Side-chain changes in a nanobody against a Pseudomonadota monooxygenase

The target is an antibiotic biosynthesis monooxygenase from Pseudomonadota: MIEGLGFCVLYRARVHPDKESKYVAAWSRLTLRLRAERGALGSRLHRGGDGLWYAYAQWPSEEARAAAFRLPSVDPAAEAEVVDSIIEYFPEIHLDPVEDHLVPITSPLTM

The starting nanobody, numbered sequentially rather than by an antibody scheme, was: QVQLQESGGGLVQAGGSLRLSCAASGNIEDFYLMGWYRQAPGKEREFVAAITRGGNSNYADSVKGRFTISRDNAKNTVYLQMNSLKPEDTAVYYCASLSDDYWGQGTQVTVSS

All structures and binding outcomes here were computed, not measured.

The first design was D30S+L98F, and its predicted affinity was lower than that of the starting binder. In CDR1, D30 had formed a salt bridge with target R70, whereas serine only rested against target A66. In CDR3, L98 had lain against target Y89 and P91. Phenylalanine kept the backbone hydrogen bond to target E92 but lost both packing contacts, and binder S99 and D101 let go of target H94 and P91. The ring may have fitted poorly, though either change could have contributed. Neither was kept.

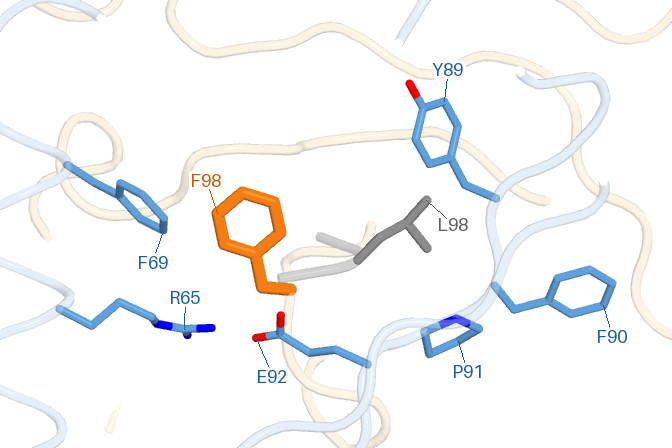
L98F near target Y89, P91 and E92, with the old side chain gray, the new one orange and target residues blue. Dashes in these pictures mark polar contacts in a single prediction; the discussion ignores those that don't recur across predictions.

T52L+S57R was compared with the starting binder, and its predicted binding was judged about equivalent. In CDR2, T52 had hydrogen-bonded to E79 on a target helix, and leucine instead nestled against target E79 and V83. Nonpolar contact may have made up for the missing bond. Position 57 only grazed target V83 as either serine or arginine. The starting binder remained the best design so far.

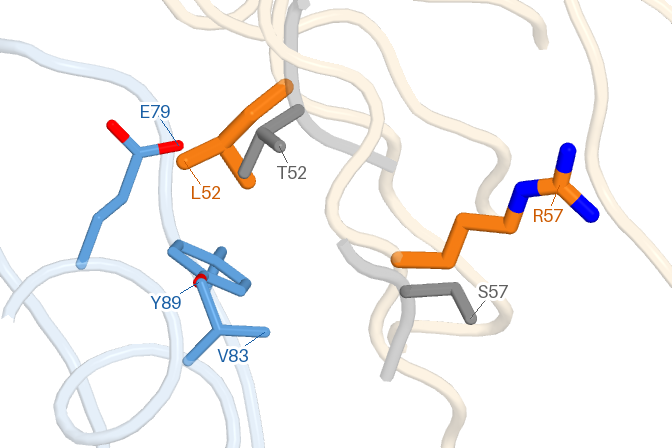
T52L and S57R beside target E79, V83 and Y89.

When Y32A+N58F went into the binder, predicted affinity fell sharply, and no reliable bound arrangement emerged. Y32 in CDR1 had leaned on target R65 and F69, while N58 in CDR2 had touched target Y89 and hydrogen-bonded to the backbone of target V83 and I86. Alanine removes the tyrosine ring, and phenylalanine adds bulk with no side-chain hydrogen bonding. Either could have been costly, and both were discarded.

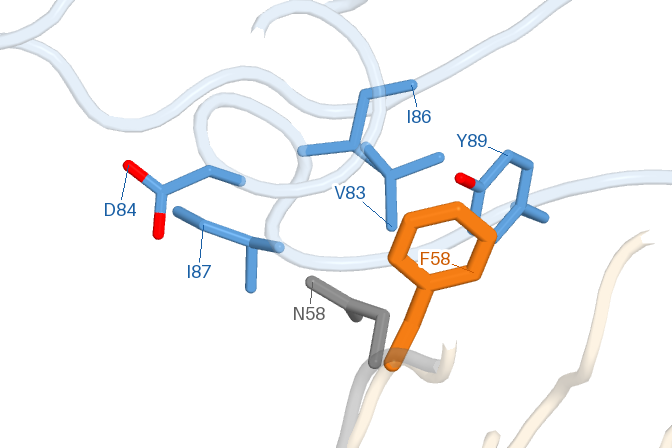
N58F laid onto the earlier design's pose, near target V83, I86 and Y89.

L98R+S99R was expected to weaken binding relative to the starting binder. The CDR3 arginines did find salt bridges, R98 with target E92 and R99 with target E62. However, R98 left target Y89 and P91 for F69 and E92, landing near the like-charged target R65, and R99 touched target H94 without the old backbone hydrogen bond. Binder Y32 also replaced T52 in bonding to target E79. The new charge pairs apparently did not repay the repulsion and lost contacts, and the changes were dropped.

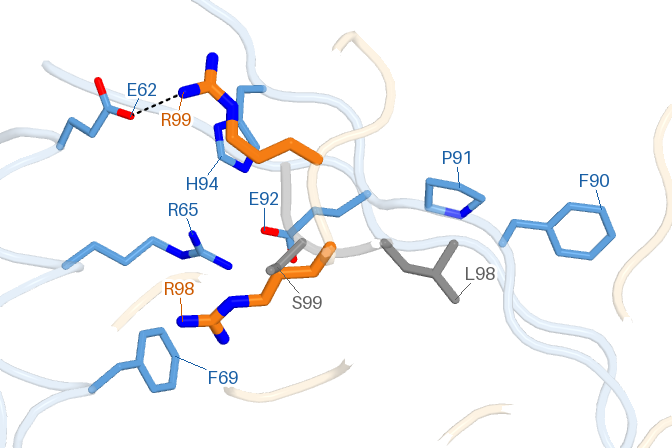
L98R and S99R among target E62, R65, F69, E92 and H94.

D30Y+N58S was flagged for a large predicted affinity gain over the starting binder. Position 30 gave up its salt bridge to target R70, and the tyrosine found no lasting partner. S58 still touched target Y89 and bonded to the backbone of target I86, though not V83 in this model. These contacts do not explain the gain. A smaller polar residue may sit more comfortably at 58, but neither change was tried alone. Both were carried forward in what became the best design so far.

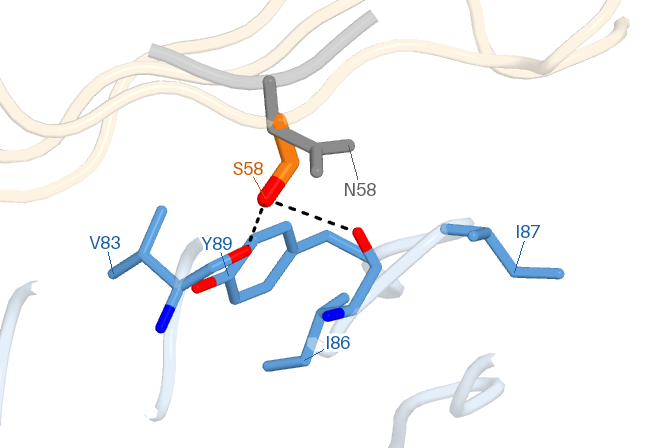
N58S next to target V83, I86, I87 and Y89.

With L98A+S99Y, the binder was predicted to rank below the best design so far. Alanine touched target E92 but lacked leucine's reach to target Y89 and P91. The backbone bond to target E92 passed from position 98 to 99, which lost its own bond to target H94. CDR1 rearranged too: Y30 and F31 gained contacts, while Y32 lost its hydrogen bonds to target R65 and E92. This suggested that the binder had shifted to a less favorable position, and neither change stayed.

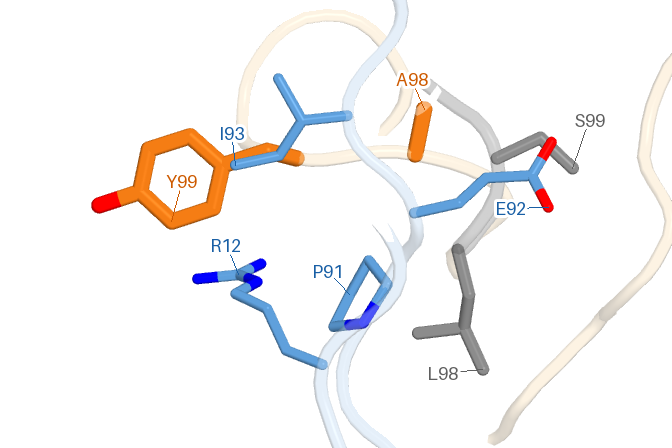
L98A and S99Y near target P91, E92 and I93, with the old binder laid onto the new pose.

For N56R+D101L, predicted affinity was far lower than for the best design so far. N56 in CDR2 had hydrogen-bonded to target E79 while lying against target A80 and V83. Arginine touched the same residues but formed neither that bond nor a salt bridge. In CDR3, L101 met target E92 and H94 instead of P91. Binder T52 also lost its bond to target E79, and L98 came off target Y89. The pair seemed to disturb both regions and was set aside.

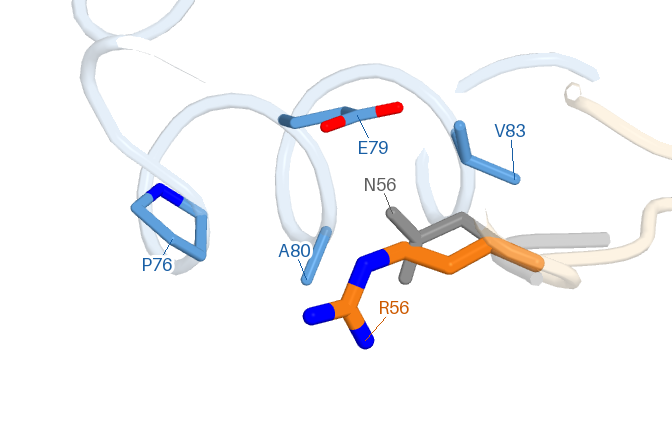
N56R facing target P76, E79, A80 and V83.

S99T+D100G was weighed against the best design so far, and its predicted binding was judged better. Threonine preserved the backbone bond to target H94 and added contact with target F69, plausibly through its extra methyl group. Position 100 only skimmed target H94 before and after, though glycine removed a negative charge and may have let CDR3 relax. Binder Y32 left target F69 and traded its bonds to target R65 and E92 for one to E79, which T52 now also pressed against. Both changes joined the best design so far.

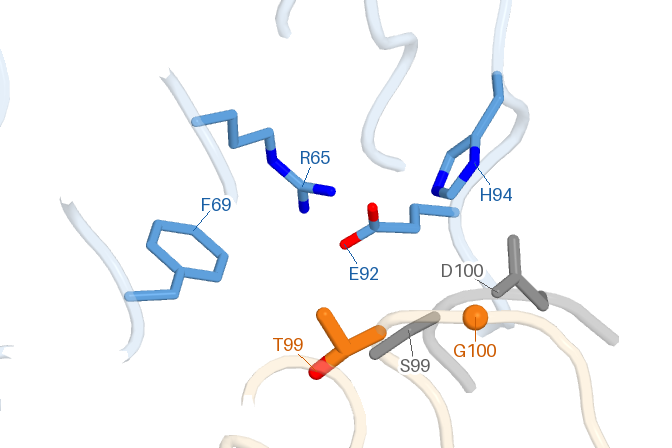
S99T and D100G near target R65, F69, E92 and H94.

Putting L33Q+L98A into that binder made predicted affinity drop steeply, leaving no trustworthy model of the complex. L33 in CDR1 and L98 in CDR3 had both rested on Y89, in a target strand. Making one polar and shortening the other probably stripped away much of the hydrophobic cover for that ring. Both leucines were retained.

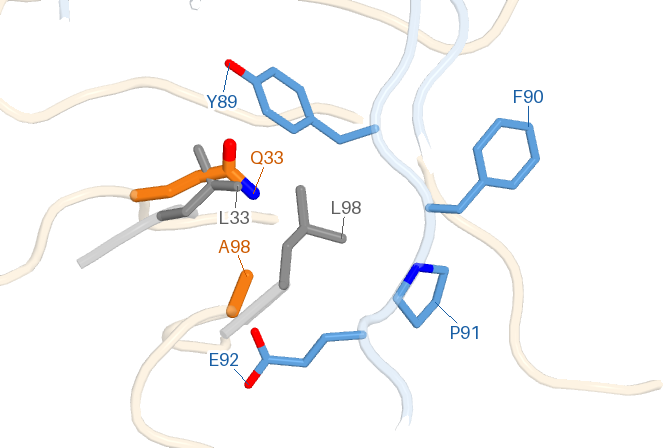
L33Q and L98A beside target Y89, F90, P91 and E92.

L33K+S57R was expected to weaken binding greatly compared with the best design so far. Lysine still lay against target Y89, and R57 remained at the fringe of target V83, but binder T52 and N56 lost their hydrogen bonds to target E79. Since S57R had been tolerated alongside T52L, lysine was the likelier cause, perhaps because burying a charge beside an aromatic ring can cost more than it returns. Neither change was adopted.

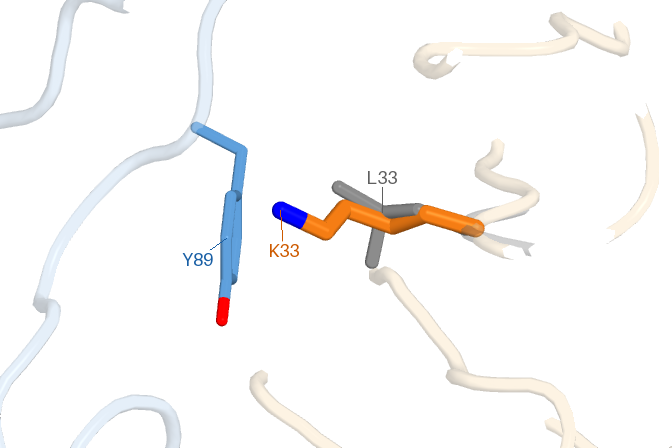
L33K against target Y89.

S57R+L98F was flagged for a predicted affinity loss against the best design so far. R57 again made only glancing contact with target V83. F98 held on to target Y89 and the backbone bond to E92 but missed P91, as it had in the first design. Binder S58 also lost a bond to the backbone of target V83, present in the model of the best design so far. Branched leucine seemed to span this spot better than a flat ring, so the pair was dropped.

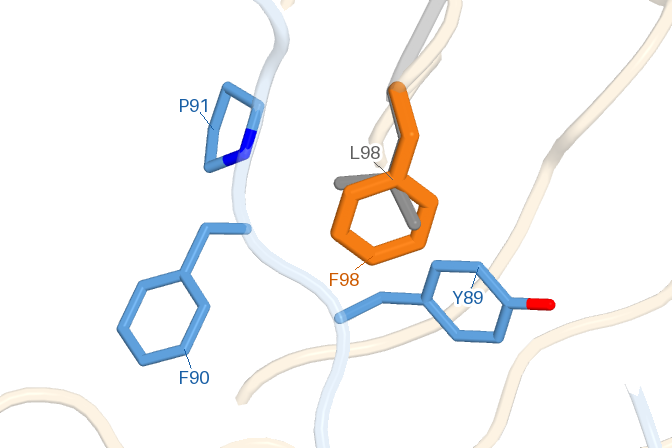
L98F alongside target Y89, F90 and P91.

With I28Y+Y30W, the binder was predicted to rank roughly level with the best design so far. In CDR1, tyrosine at 28 lay against target R70 as isoleucine had. Y30, by then modelled with a hydrogen bond to target E62, gave way to a tryptophan touching target H94, and binder R53 lost a bond to the backbone of target L71. This part of CDR1 appeared to accept large rings without net benefit, and nothing was carried forward.

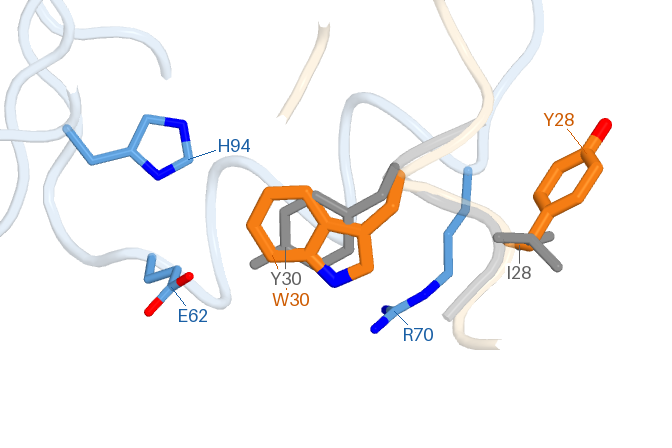
I28Y and Y30W near target E62, R70 and H94.

The predicted affinity of I28Y+S58Y was much lower than that of the best design so far, and the binder could not be placed with confidence. I28 had touched target R70, while S58 had touched target Y89 and bonded to the backbone of V83 and I86. I28Y had just been tolerated, so suspicion fell on S58Y. Together with the N58F design, this suggested too little room for a ring at 58. Both changes were discarded.

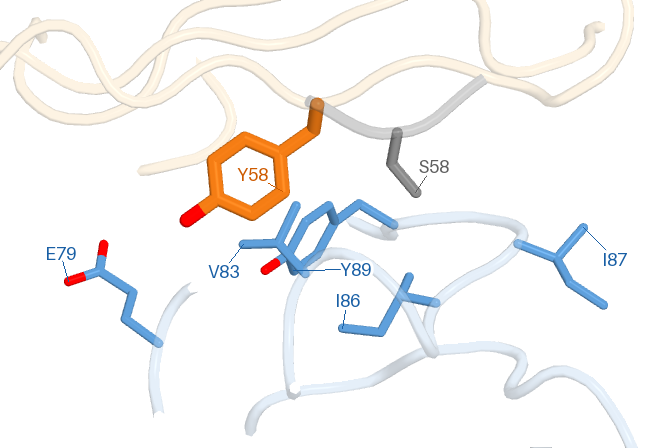
S58Y among target V83, I86, I87 and Y89.

L33F+S57A was assessed against the best design so far, and its predicted binding was judged worse. F33 still met target Y89, and A57 brushed target V83 as serine had, so the contacts offered no clear explanation. Position 33 may need leucine's shape as well as its hydrophobicity, though S57A could have contributed. Neither change was kept.

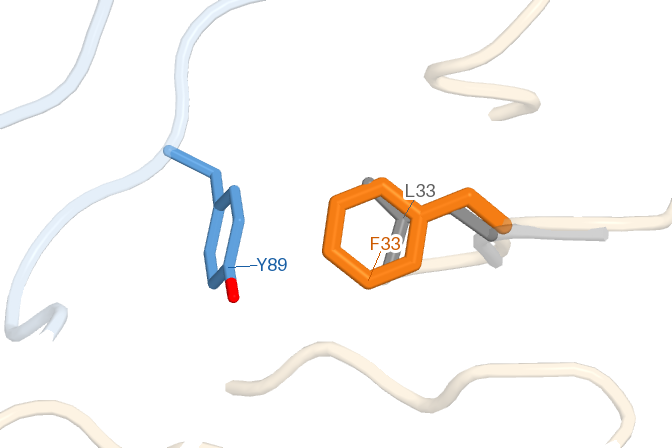
L33F next to target Y89.

When E29Y+D101S was introduced, predicted affinity rose above that of the best design so far. E29 in CDR1 had touched target A66 and formed a salt bridge with R70. Tyrosine gave up the bridge but lay along the target helix, against E62, R65, A66 and F69, and hydrogen-bonded to R65. Binder Y32 regained target F69, while S101 in CDR3 kept only faint contact with target P91 and E92. The broad tyrosine contact was a plausible source of the gain, although shedding negative charge may also have helped. Both changes were carried forward.

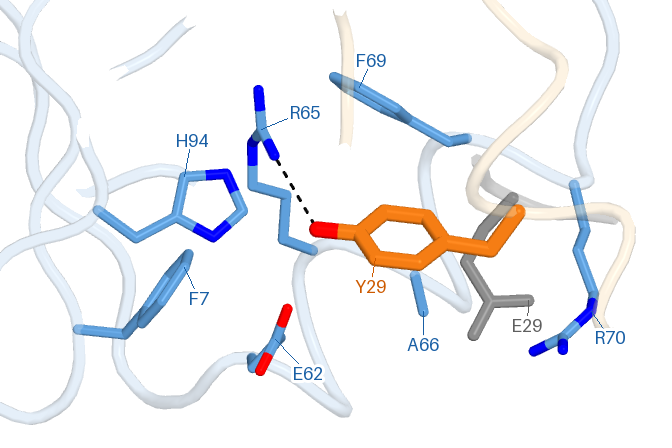
E29Y with target E62, R65, A66, F69 and R70.

Y32H+T99R was expected to weaken binding relative to the best design so far. The shorter histidine stayed against target F69 but lost tyrosine's hydrogen bond to target E79. R99 kept threonine's contacts but brought a positive charge up against target R65, and binder Y29 came off target F69. Both the lost bond and charge repulsion may have mattered, and the changes were dropped.

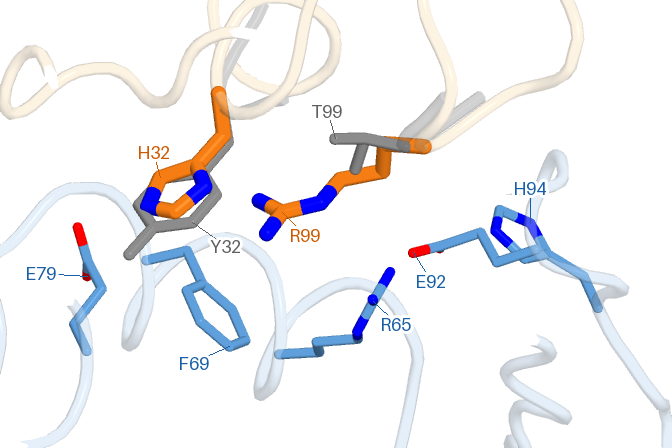
Y32H and T99R near target R65, F69, E79, E92 and H94.

The best design overall carried E29Y+D30Y+N58S+S99T+D100G+D101S. It was predicted to bind far better than the starting nanobody, with a confidently modelled interface. Its sequence was: QVQLQESGGGLVQAGGSLRLSCAASGNIYYFYLMGWYRQAPGKEREFVAAITRGGNSSYADSVKGRFTISRDNAKNTVYLQMNSLKPEDTAVYYCASLTGSYWGQGTQVTVSS

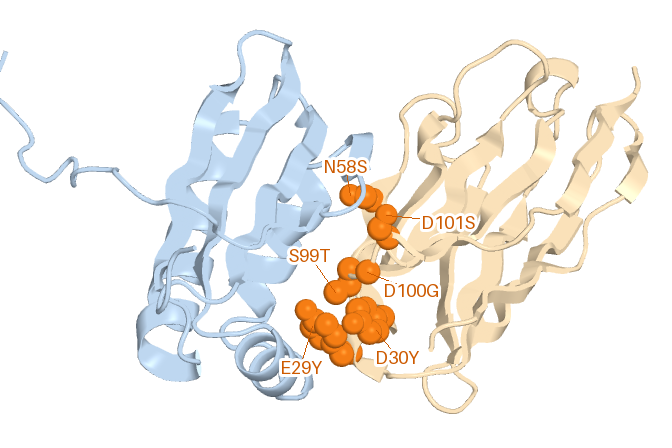
The whole final complex, with the target pale blue, the binder pale orange and side chains that differ from the start shown as orange spheres.

Overall, the predictions favored a binder that surrounded target Y89 with close-fitting, uncharged side chains. Binder L33 and L98 were central, and every design replacing either ranked lower, whether the replacement was aromatic, polar, charged or small. Binder F47 and A50 added packing there, while Y37, L98 and T99 hydrogen-bonded to the target backbone or side of the strand at Y89, E92 and H94. Position 58 did best with a small polar residue able to reach the backbone of target V83 and I86.

On the target's helices, the predictions favored tyrosines at binder 29 and 32 against F69, and neutral hydrogen-bond donors at 32, 52 and 56 facing E79, although leucine was tolerated at 52. Compact threonine suited 99, while 28, 30 and 57 looked more forgiving. Each improving pair removed an acidic residue, and the salt bridges to target R70 were dispensable. Adding positive charge was not favored either: the models argued against lysine at 33, arginine at 56, 98 or 99, and rings at 58. Because all changes came in pairs, these preferences for single positions remain inferences.